Interviewer: Which surface does this nanobody cover on its target, the small ubiquitin-related modifier from Glomeraceae?

The target sequence is MAFDDQSSSQIIRTDAVDPFISLRVIGNDRNEMTFRVKKTKPLQKLMEIYSERNGLSIGTLRFLYDGFRIKNDDTPESLEMENGDAIDVMVEQTGGGF

The starting nanobody is QVQLQESGGGLVQPGGSLRLSCAASGSTSSNSLMGWYRQTPGNQRELVATILNGDIEIYADSLKGRFTISRENAENTVYLQMNSLKPEDTAIYYCKYVLLFDGGNSIQYWGQGTQVTVSS

Here is the predicted structure of the unmutated complex.
């Protein structure tokens, strides 16, 4: 019994290129949704679906990754996202001070 | 203009499995979400899972790992594979069909629901 059997089972690298990534989309009231999306697809659809499902207008929301606003054409791949990463959803600010 | 027919519900013991099906007919579109919600008495319907084509799957956090959604777009049929069922999964499961438009606008259709009962 040797780890060469493990080398043979490494031929089963069918998941070595998983086209999907899991992202946690977190809203203000802990309204968290987990999206499984293809790494190469624009995040625009994720943002549209989140808005529709929560009854919110997409124009009133900001989607943030590491504090930076996600653009429609950004992909998980282009932003170098990792499985389990979080996207924060904030309401567009109208100003809070003087 | 979209009609939905759910099937596959029933009675199952804890730890068991069920597979729900929902077929959509009428004025369907490829730019559509299909998915499942569930409802217990006295509560609002809650998301279970939804899918856009084969590109995006969405799951409620409390259910991840036990339920899998899939879709056959050519037949406008969505499936929910439910494994490791628990008594708290007992509910009416509703199919939902959502036509998506730009900017997150939608038209929504609901099925009549199928009962799932997990009883020890």
């Amino acid at each position: 019994m040797a780890f060469d059997d493990q080398s043979s089972s490494q031929i089963i690298r069918t998941d070595a290129v998983d086209p999907f990534i899991s992202l946690r989309v977190i809203g203000n009231d802990r309204n968290e949704m987990t999206f499984r999306v293809k790494k190469t697809k624009p995040l625009q659809k994720l943002m549209e679906i989140y808005s529709e499902r929560n009854g919110l207008s997409i124009g009133t929301l900001r989607f943030l990754y590491d504090g930076f606003r996600i653009k429609n054409d950004d992909t998980p791949e282009s932003l170098e996202m990792e499985n389990g990463d979080a996207i924060d959803v904030m309401v567009e600010q109208t100003g809070g001070g003087f | 203009q979209v009609q939905l027919q759910e099937s596959g519900g029933g009675l199952v013991q804890p730890g068991g499995s069920l597979r729900l099906s929902c077929a959509a007919s009428g004025s369907t579109s490829s730019n559509s979400l299909m998915g499942w919600y569930r409802q217990t008495p006295g509560n609002q319907r809650e998301l279970v899972a939804t899918i856009l084509n084969g590109d995006i799957e969405i799951y409620a956090d409390s259910l991840k790992g036990r339920f899998t959604i899939s879709r056959e777009n050519a037949e406008n049929t969505v499936y929910l594979q439910m494994n490791s069922l628990k008594p708290e999964d007992t509910a009416i499961y509703y199919c939902k069909y959502v036509l998506l438009f730009d900017g997150g606008n939608s038209i929504q259709y609901w099925g009549q629901g199928t009962q799932v009962t997990v009883s020890s």

Designer: It covers a strand edge and the neighboring helix. Numbering runs sequentially along each chain, without an antibody scheme. The binder's CDR2 pairs backbone to backbone with target Thr34, Arg36 and Lys38, and lays side chains against Met33, Phe35, Val37 and Ile49. CDR1 reaches target Lys45, and CDR3 meets Glu52. Every structure here is modeled, so each effect on binding is a prediction, not a measurement.

Interviewer: Each candidate is compared with the template, the best design so far. What does p.Leu52Asp do in CDR2?

Designer: Predicted binding is improved, and this becomes the template. Leucine rests against target Lys45 and Ile49. Aspartate gives up Ile49 but adds a salt bridge to Lys45, so an acid seems to suit this lysine-rich patch.

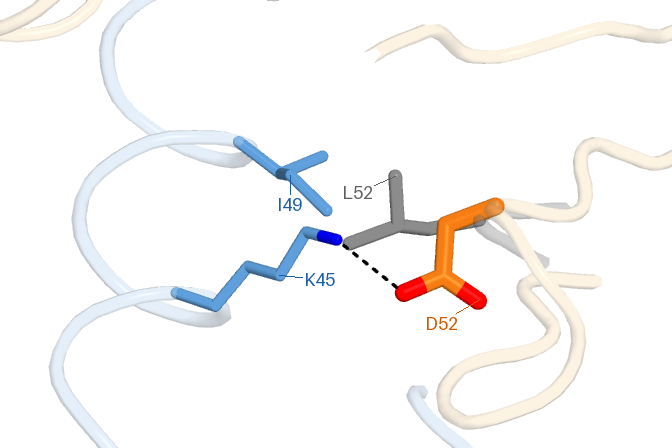
The p.Leu52Asp site by target Lys45 and Ile49, with the old side chain gray, the new orange and target residues blue. Only one of the repeated predictions is pictured each time, with dashes for its possible hydrogen bonds; only those that persist from model to model count as bonds in the text.

Interviewer: And p.Asp55Gly, further along that loop?

Designer: It underperforms badly in silico. Binder Asp55 hydrogen-bonds through its backbone to target Lys38 and forms salt bridges with Lys38 and Lys41. Glycine cannot make those bridges, and no reliable binding arrangement emerges.

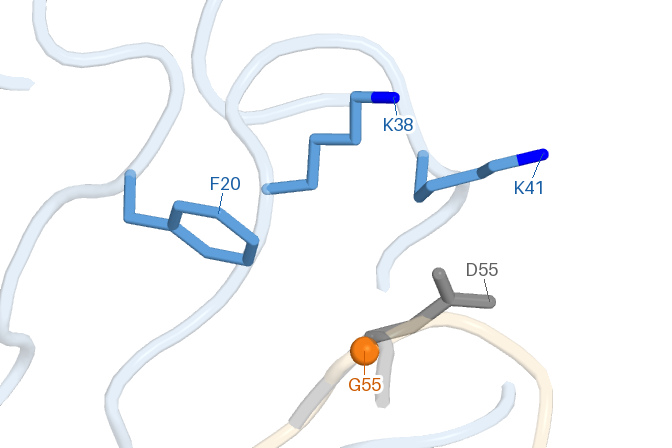
The p.Asp55Gly site with target Phe20, Lys38 and Lys41.

Interviewer: What about p.Gly104Arg in CDR3?

Designer: The candidate is less likely to bind, by the model. Glycine only grazes target Glu48 and Glu52, and arginine finds no lasting partner despite those acids. The contacts don't explain the decline.

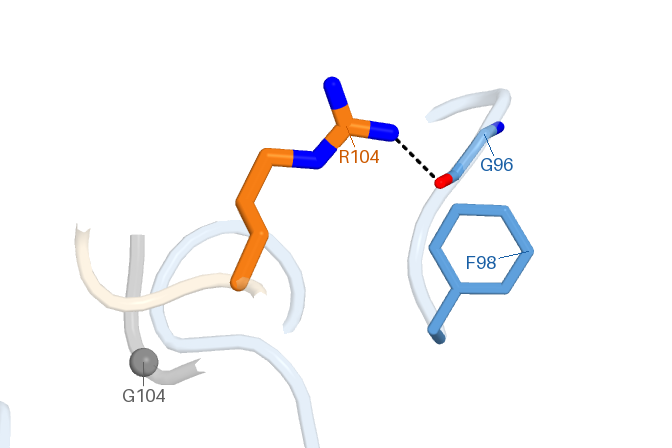
The p.Gly104Arg site with target Gly96 and Phe98, the old binder overlaid on the new pose.

Interviewer: How does p.Leu33Ala/p.Asp52Glu fare?

Designer: Predicted binding is sharply reduced, with no trustworthy pose. Alanine shortens the CDR1 side chain covering target Ile49, while glutamate lengthens the acid paired with Lys45. Either could be responsible.

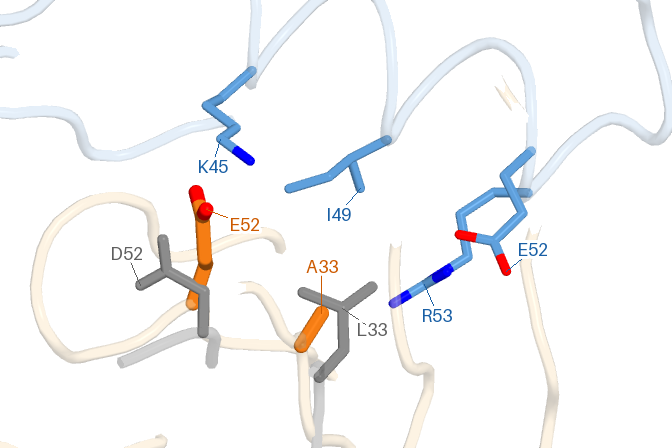
The p.Leu33Ala/p.Asp52Glu sites with target Lys45, Ile49, Glu52 and Arg53.

Interviewer: And p.Asp52Val alone?

Designer: By the model, it is far less likely to bind, and its placement is uncertain. Valine cannot keep the salt bridge to target Lys45. The original leucine is uncharged too, so valine's short, branched shape may also fit poorly.

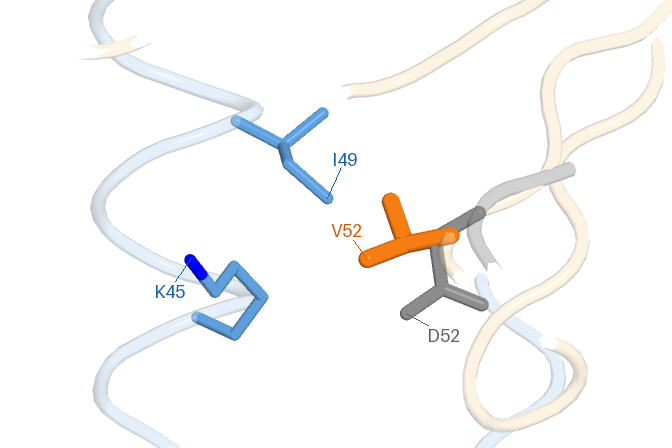
The p.Asp52Val site with target Lys45 and Ile49.

Interviewer: What happens with p.Ile58Leu in CDR2?

Designer: It outperforms the template in silico and replaces it. Both side chains lie against target Met33 and Phe35, so leucine may simply fit better. Elsewhere, binder Asp52 switches its salt bridge from target Lys45 to Lys41, Asn31 hydrogen-bonds to Lys45, and Ile56 gains contact with Lys41. Binder Ser106 loses its hydrogen bond to target Glu52.

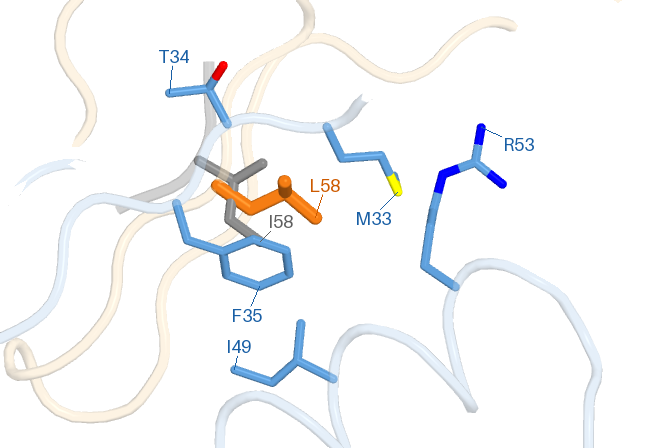
The p.Ile58Leu site with target Met33, Phe35, Ile49 and Arg53.

Interviewer: On that template, what does p.Asp55Tyr do?

Designer: Predicted binding is greatly reduced. Tyrosine keeps the backbone bond to target Lys38 and still touches Lys38 and Lys41, but the salt bridges vanish, as does the one from binder Asp52 to Lys41. Touching these lysines apparently cannot replace pairing with their charge.

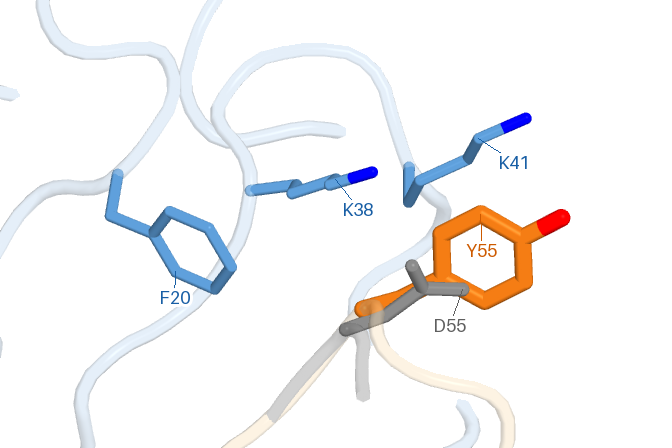
The p.Asp55Tyr site with target Phe20, Lys38 and Lys41.

Interviewer: And p.Asp55Gly, now with Leu58 present?

Designer: Again it underperforms heavily in silico. Glycine merely brushes target Phe20 and Arg36, losing the salt bridges and the backbone bond to Lys38. Binder Asp52 returns to target Lys45, and Ile56 loses Lys41 and Leu46, suggesting that Asp55 helps position the loop.

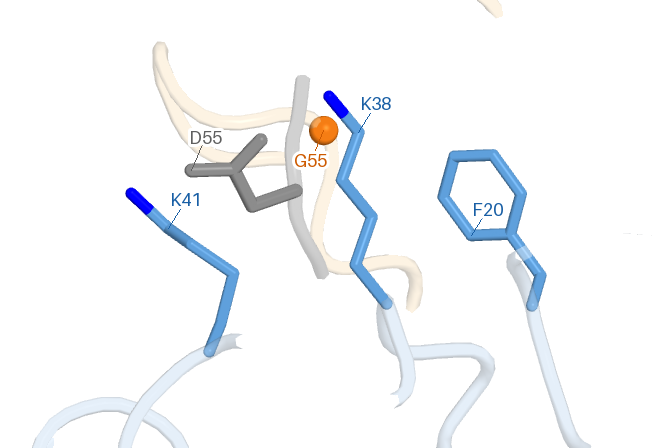
The p.Asp55Gly site in the Leu58 template, with target Phe20, Lys38 and Lys41.

Interviewer: What about p.Asp55Gln?

Designer: The model makes it much less likely to bind and finds no dependable pose. Glutamine is polar but neutral and longer than aspartate, so polarity alone seems insufficient for target Lys38 and Lys41.

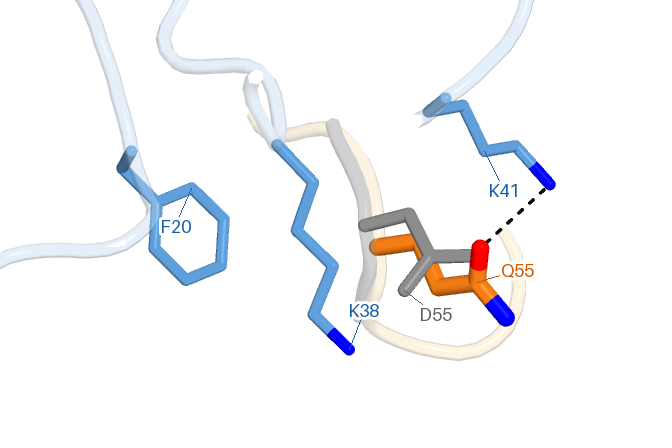
The p.Asp55Gln site with target Phe20, Lys38 and Lys41.

Interviewer: And p.Asp55Trp?

Designer: It falls far behind in silico. Tryptophan retains only the backbone bond to target Lys38, and binder Glu57 stops packing against Arg36. The large ring apparently offers nothing to offset the lost charge.

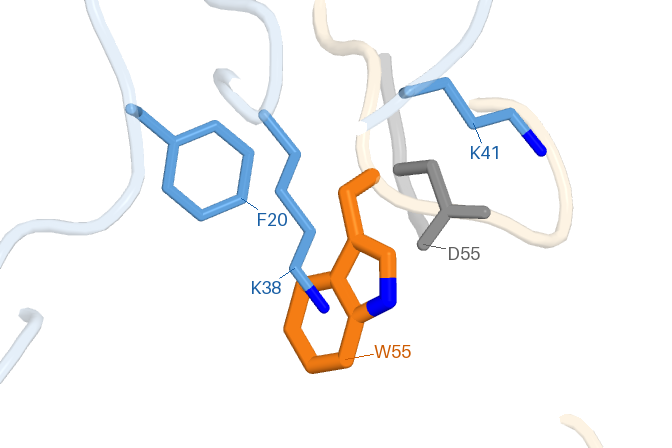
The p.Asp55Trp site with target Phe20, Lys38 and Lys41.

Interviewer: Next door, how does p.Ile56Gln do?

Designer: Predicted binding is severely reduced, and the complex is no longer reliably modeled. Binder Ile56 nestles between strand and helix, against target Phe35, Val37, Leu46, Ile49, Lys41 and Lys45. Burying a polar amide in that largely oily groove is probably costly.

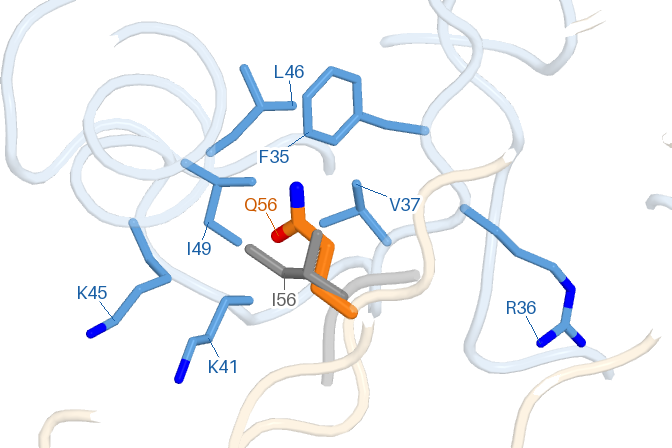
The p.Ile56Gln variant overlaid on the earlier pose, with target Phe35, Val37, Leu46 and Ile49.

Interviewer: Back in CDR3, what about p.Leu100Ala?

Designer: Predicted binding is essentially unchanged, so the template stays. Leucine only skims target Lys45 and Glu52 here, and alanine makes no consistent contact, suggesting a minor role. The bridge from binder Asp52 to target Lys41 also disappears, without evident cost.

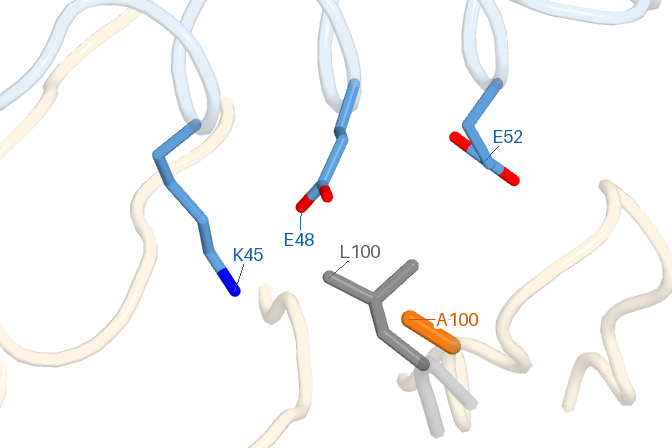
The p.Leu100Ala site with target Lys45, Glu48 and Glu52.

Interviewer: What does p.Asp52Asn do?

Designer: It underperforms by a wide margin in silico. Asparagine has aspartate's shape without its charge, and it loses the bridge to target Lys41, just grazing Ile49. Binder Asp55 also loses its bridge to Lys41, Ile56 leaves that lysine, and Glu57 packs less against Arg36. The cost may lie in this wider loosening.

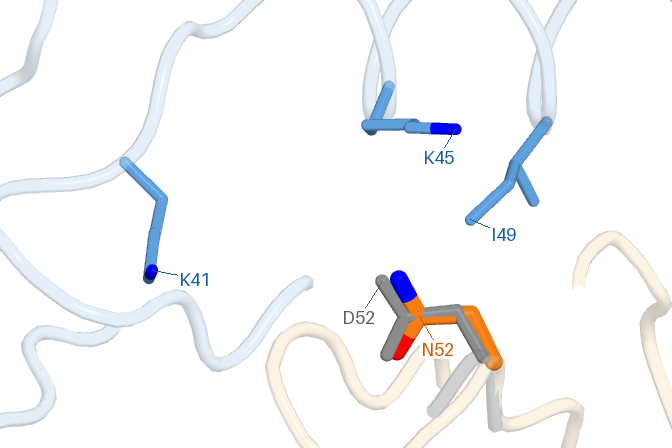
The p.Asp52Asn site with target Lys41, Lys45 and Ile49.

Interviewer: And p.Gly54Tyr in CDR2?

Designer: Binding is far less likely, by the model, and no convincing pose appears. Glycine hardly meets target Phe20 and Lys38, so lost contacts explain little. The loop may need glycine's backbone freedom, or lack room for a ring.

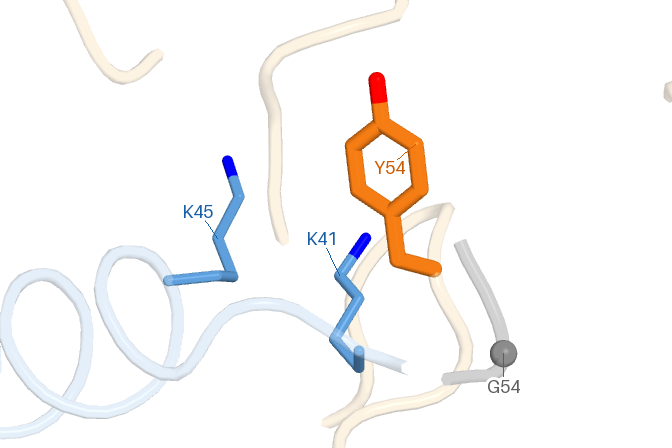
The p.Gly54Tyr variant overlaid on the earlier pose, with target Lys41 and Lys45.

Interviewer: How about p.Ile56Ser/p.Tyr59Ser?

Designer: Predicted binding is drastically reduced, with no settled pose. Serine at 56 leaves little to fill the target's groove, while binder Tyr59 pairs with target Thr34 through backbone atoms that serine retains. That makes 56 the likelier cause, but the mutations aren't separated.

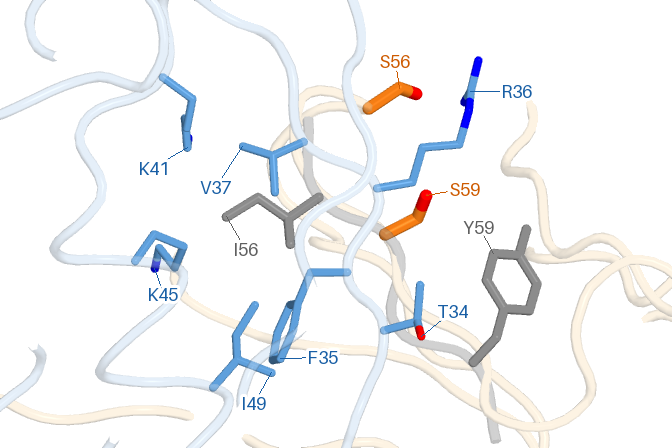
The p.Ile56Ser/p.Tyr59Ser variant overlaid on the earlier pose, with target Thr34, Phe35, Val37 and Ile49.

Interviewer: What comes of p.Asp55Met?

Designer: This candidate strongly underperforms in silico and cannot be placed with confidence. Methionine is flexible, but like the other replacements here it offers target Lys38 and Lys41 no negative charge.

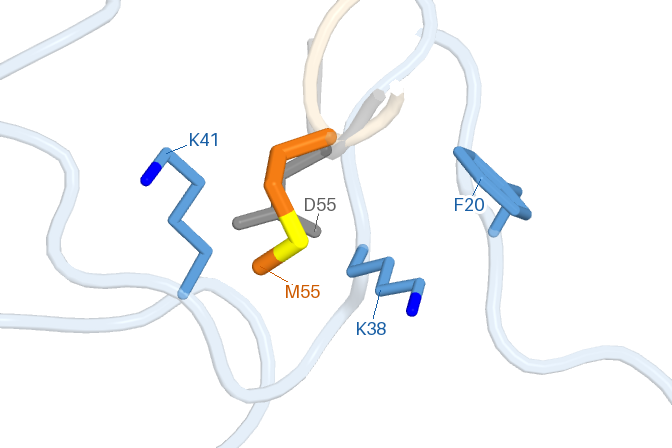
The p.Asp55Met site with target Phe20, Lys38 and Lys41.

Interviewer: And p.Asn31Asp/p.Ile56Val?

Designer: It is more likely to bind, by the model, and becomes the template. In CDR1, Asp31 turns a hydrogen bond with target Lys45 into a salt bridge. Val56 stays in the groove, giving up only Leu46. Binder Leu58 now also reaches target Ile49 and Arg53, and Asp52 leans on Lys45. Added charge pairing and resettled packing are both plausible reasons, so neither mutation gets sole credit.

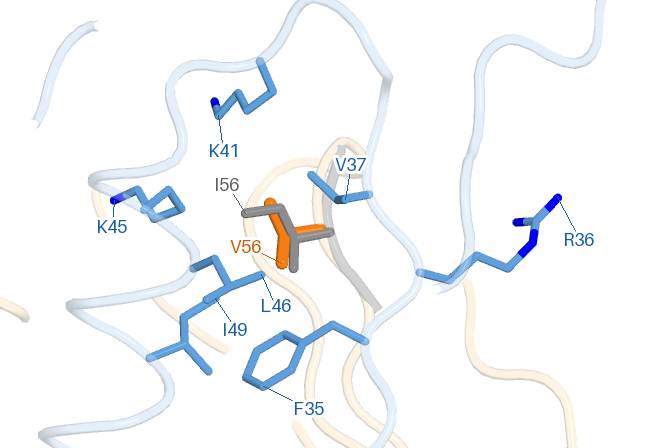
The p.Ile56Val site with target Phe35, Val37, Leu46 and Ile49.

Interviewer: What does p.Asp102Ser do in CDR3?

Designer: Predicted binding is about the same, and the template is kept. Neither residue holds a stable contact with the target, which probably explains the indifference.

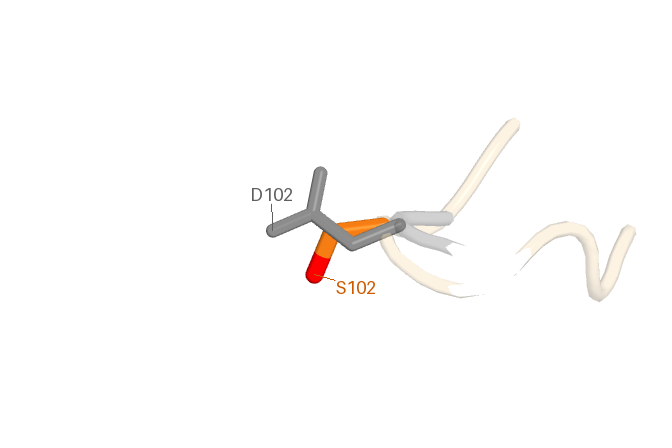
The p.Asp102Ser site, with no target residue near enough to draw.

Interviewer: Which design comes out best overall?

Designer: The one carrying p.Asn31Asp/p.Leu52Asp/p.Ile56Val/p.Ile58Leu. It far outperforms the start in silico, and its interface is modeled with confidence.

Its sequence is QVQLQESGGGLVQPGGSLRLSCAASGSTSSDSLMGWYRQTPGNQRELVATIDNGDVELYADSLKGRFTISRENAENTVYLQMNSLKPEDTAIYYCKYVLLFDGGNSIQYWGQGTQVTVSS

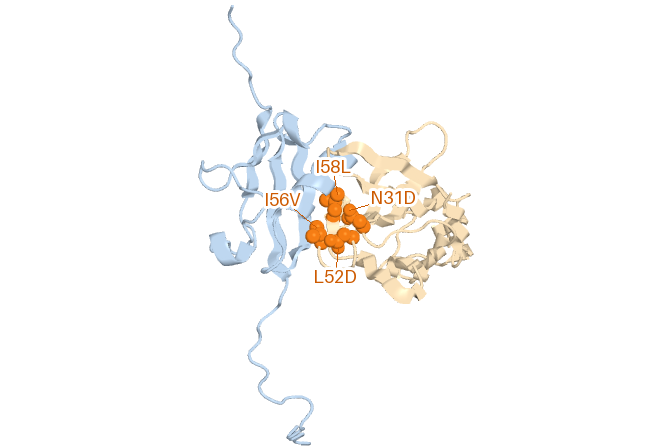
The whole final complex, target pale blue and binder pale orange, with side chains that differ from the start as orange spheres.

Interviewer: So what does this target want from a binder?

Designer: The predictions favor a CDR2 that pairs with the target's strand through the backbone at 55, 57 and 59, with acids facing the basic rim. Binder Asp55 bridges target Lys38 and Lys41, Asp52 pairs with Lys41 or Lys45, Glu57 with Arg36, and CDR1's Asp31 with Lys45.

Beside those charges, they favor aliphatic side chains: valine or isoleucine at 56 against target Phe35, Val37 and Ile49, and leucine at 58 over Met33 and Phe35. Binder Leu33 also covers Ile49, and Lys96, Val98 and Gln108 meet target Glu52, though none is tested alone.

They disfavor removing the charge at 52 or 55, a polar residue at 56, tyrosine for Gly54 and arginine for Gly104. Trimming the side chains at 100 or 102 makes little predicted difference.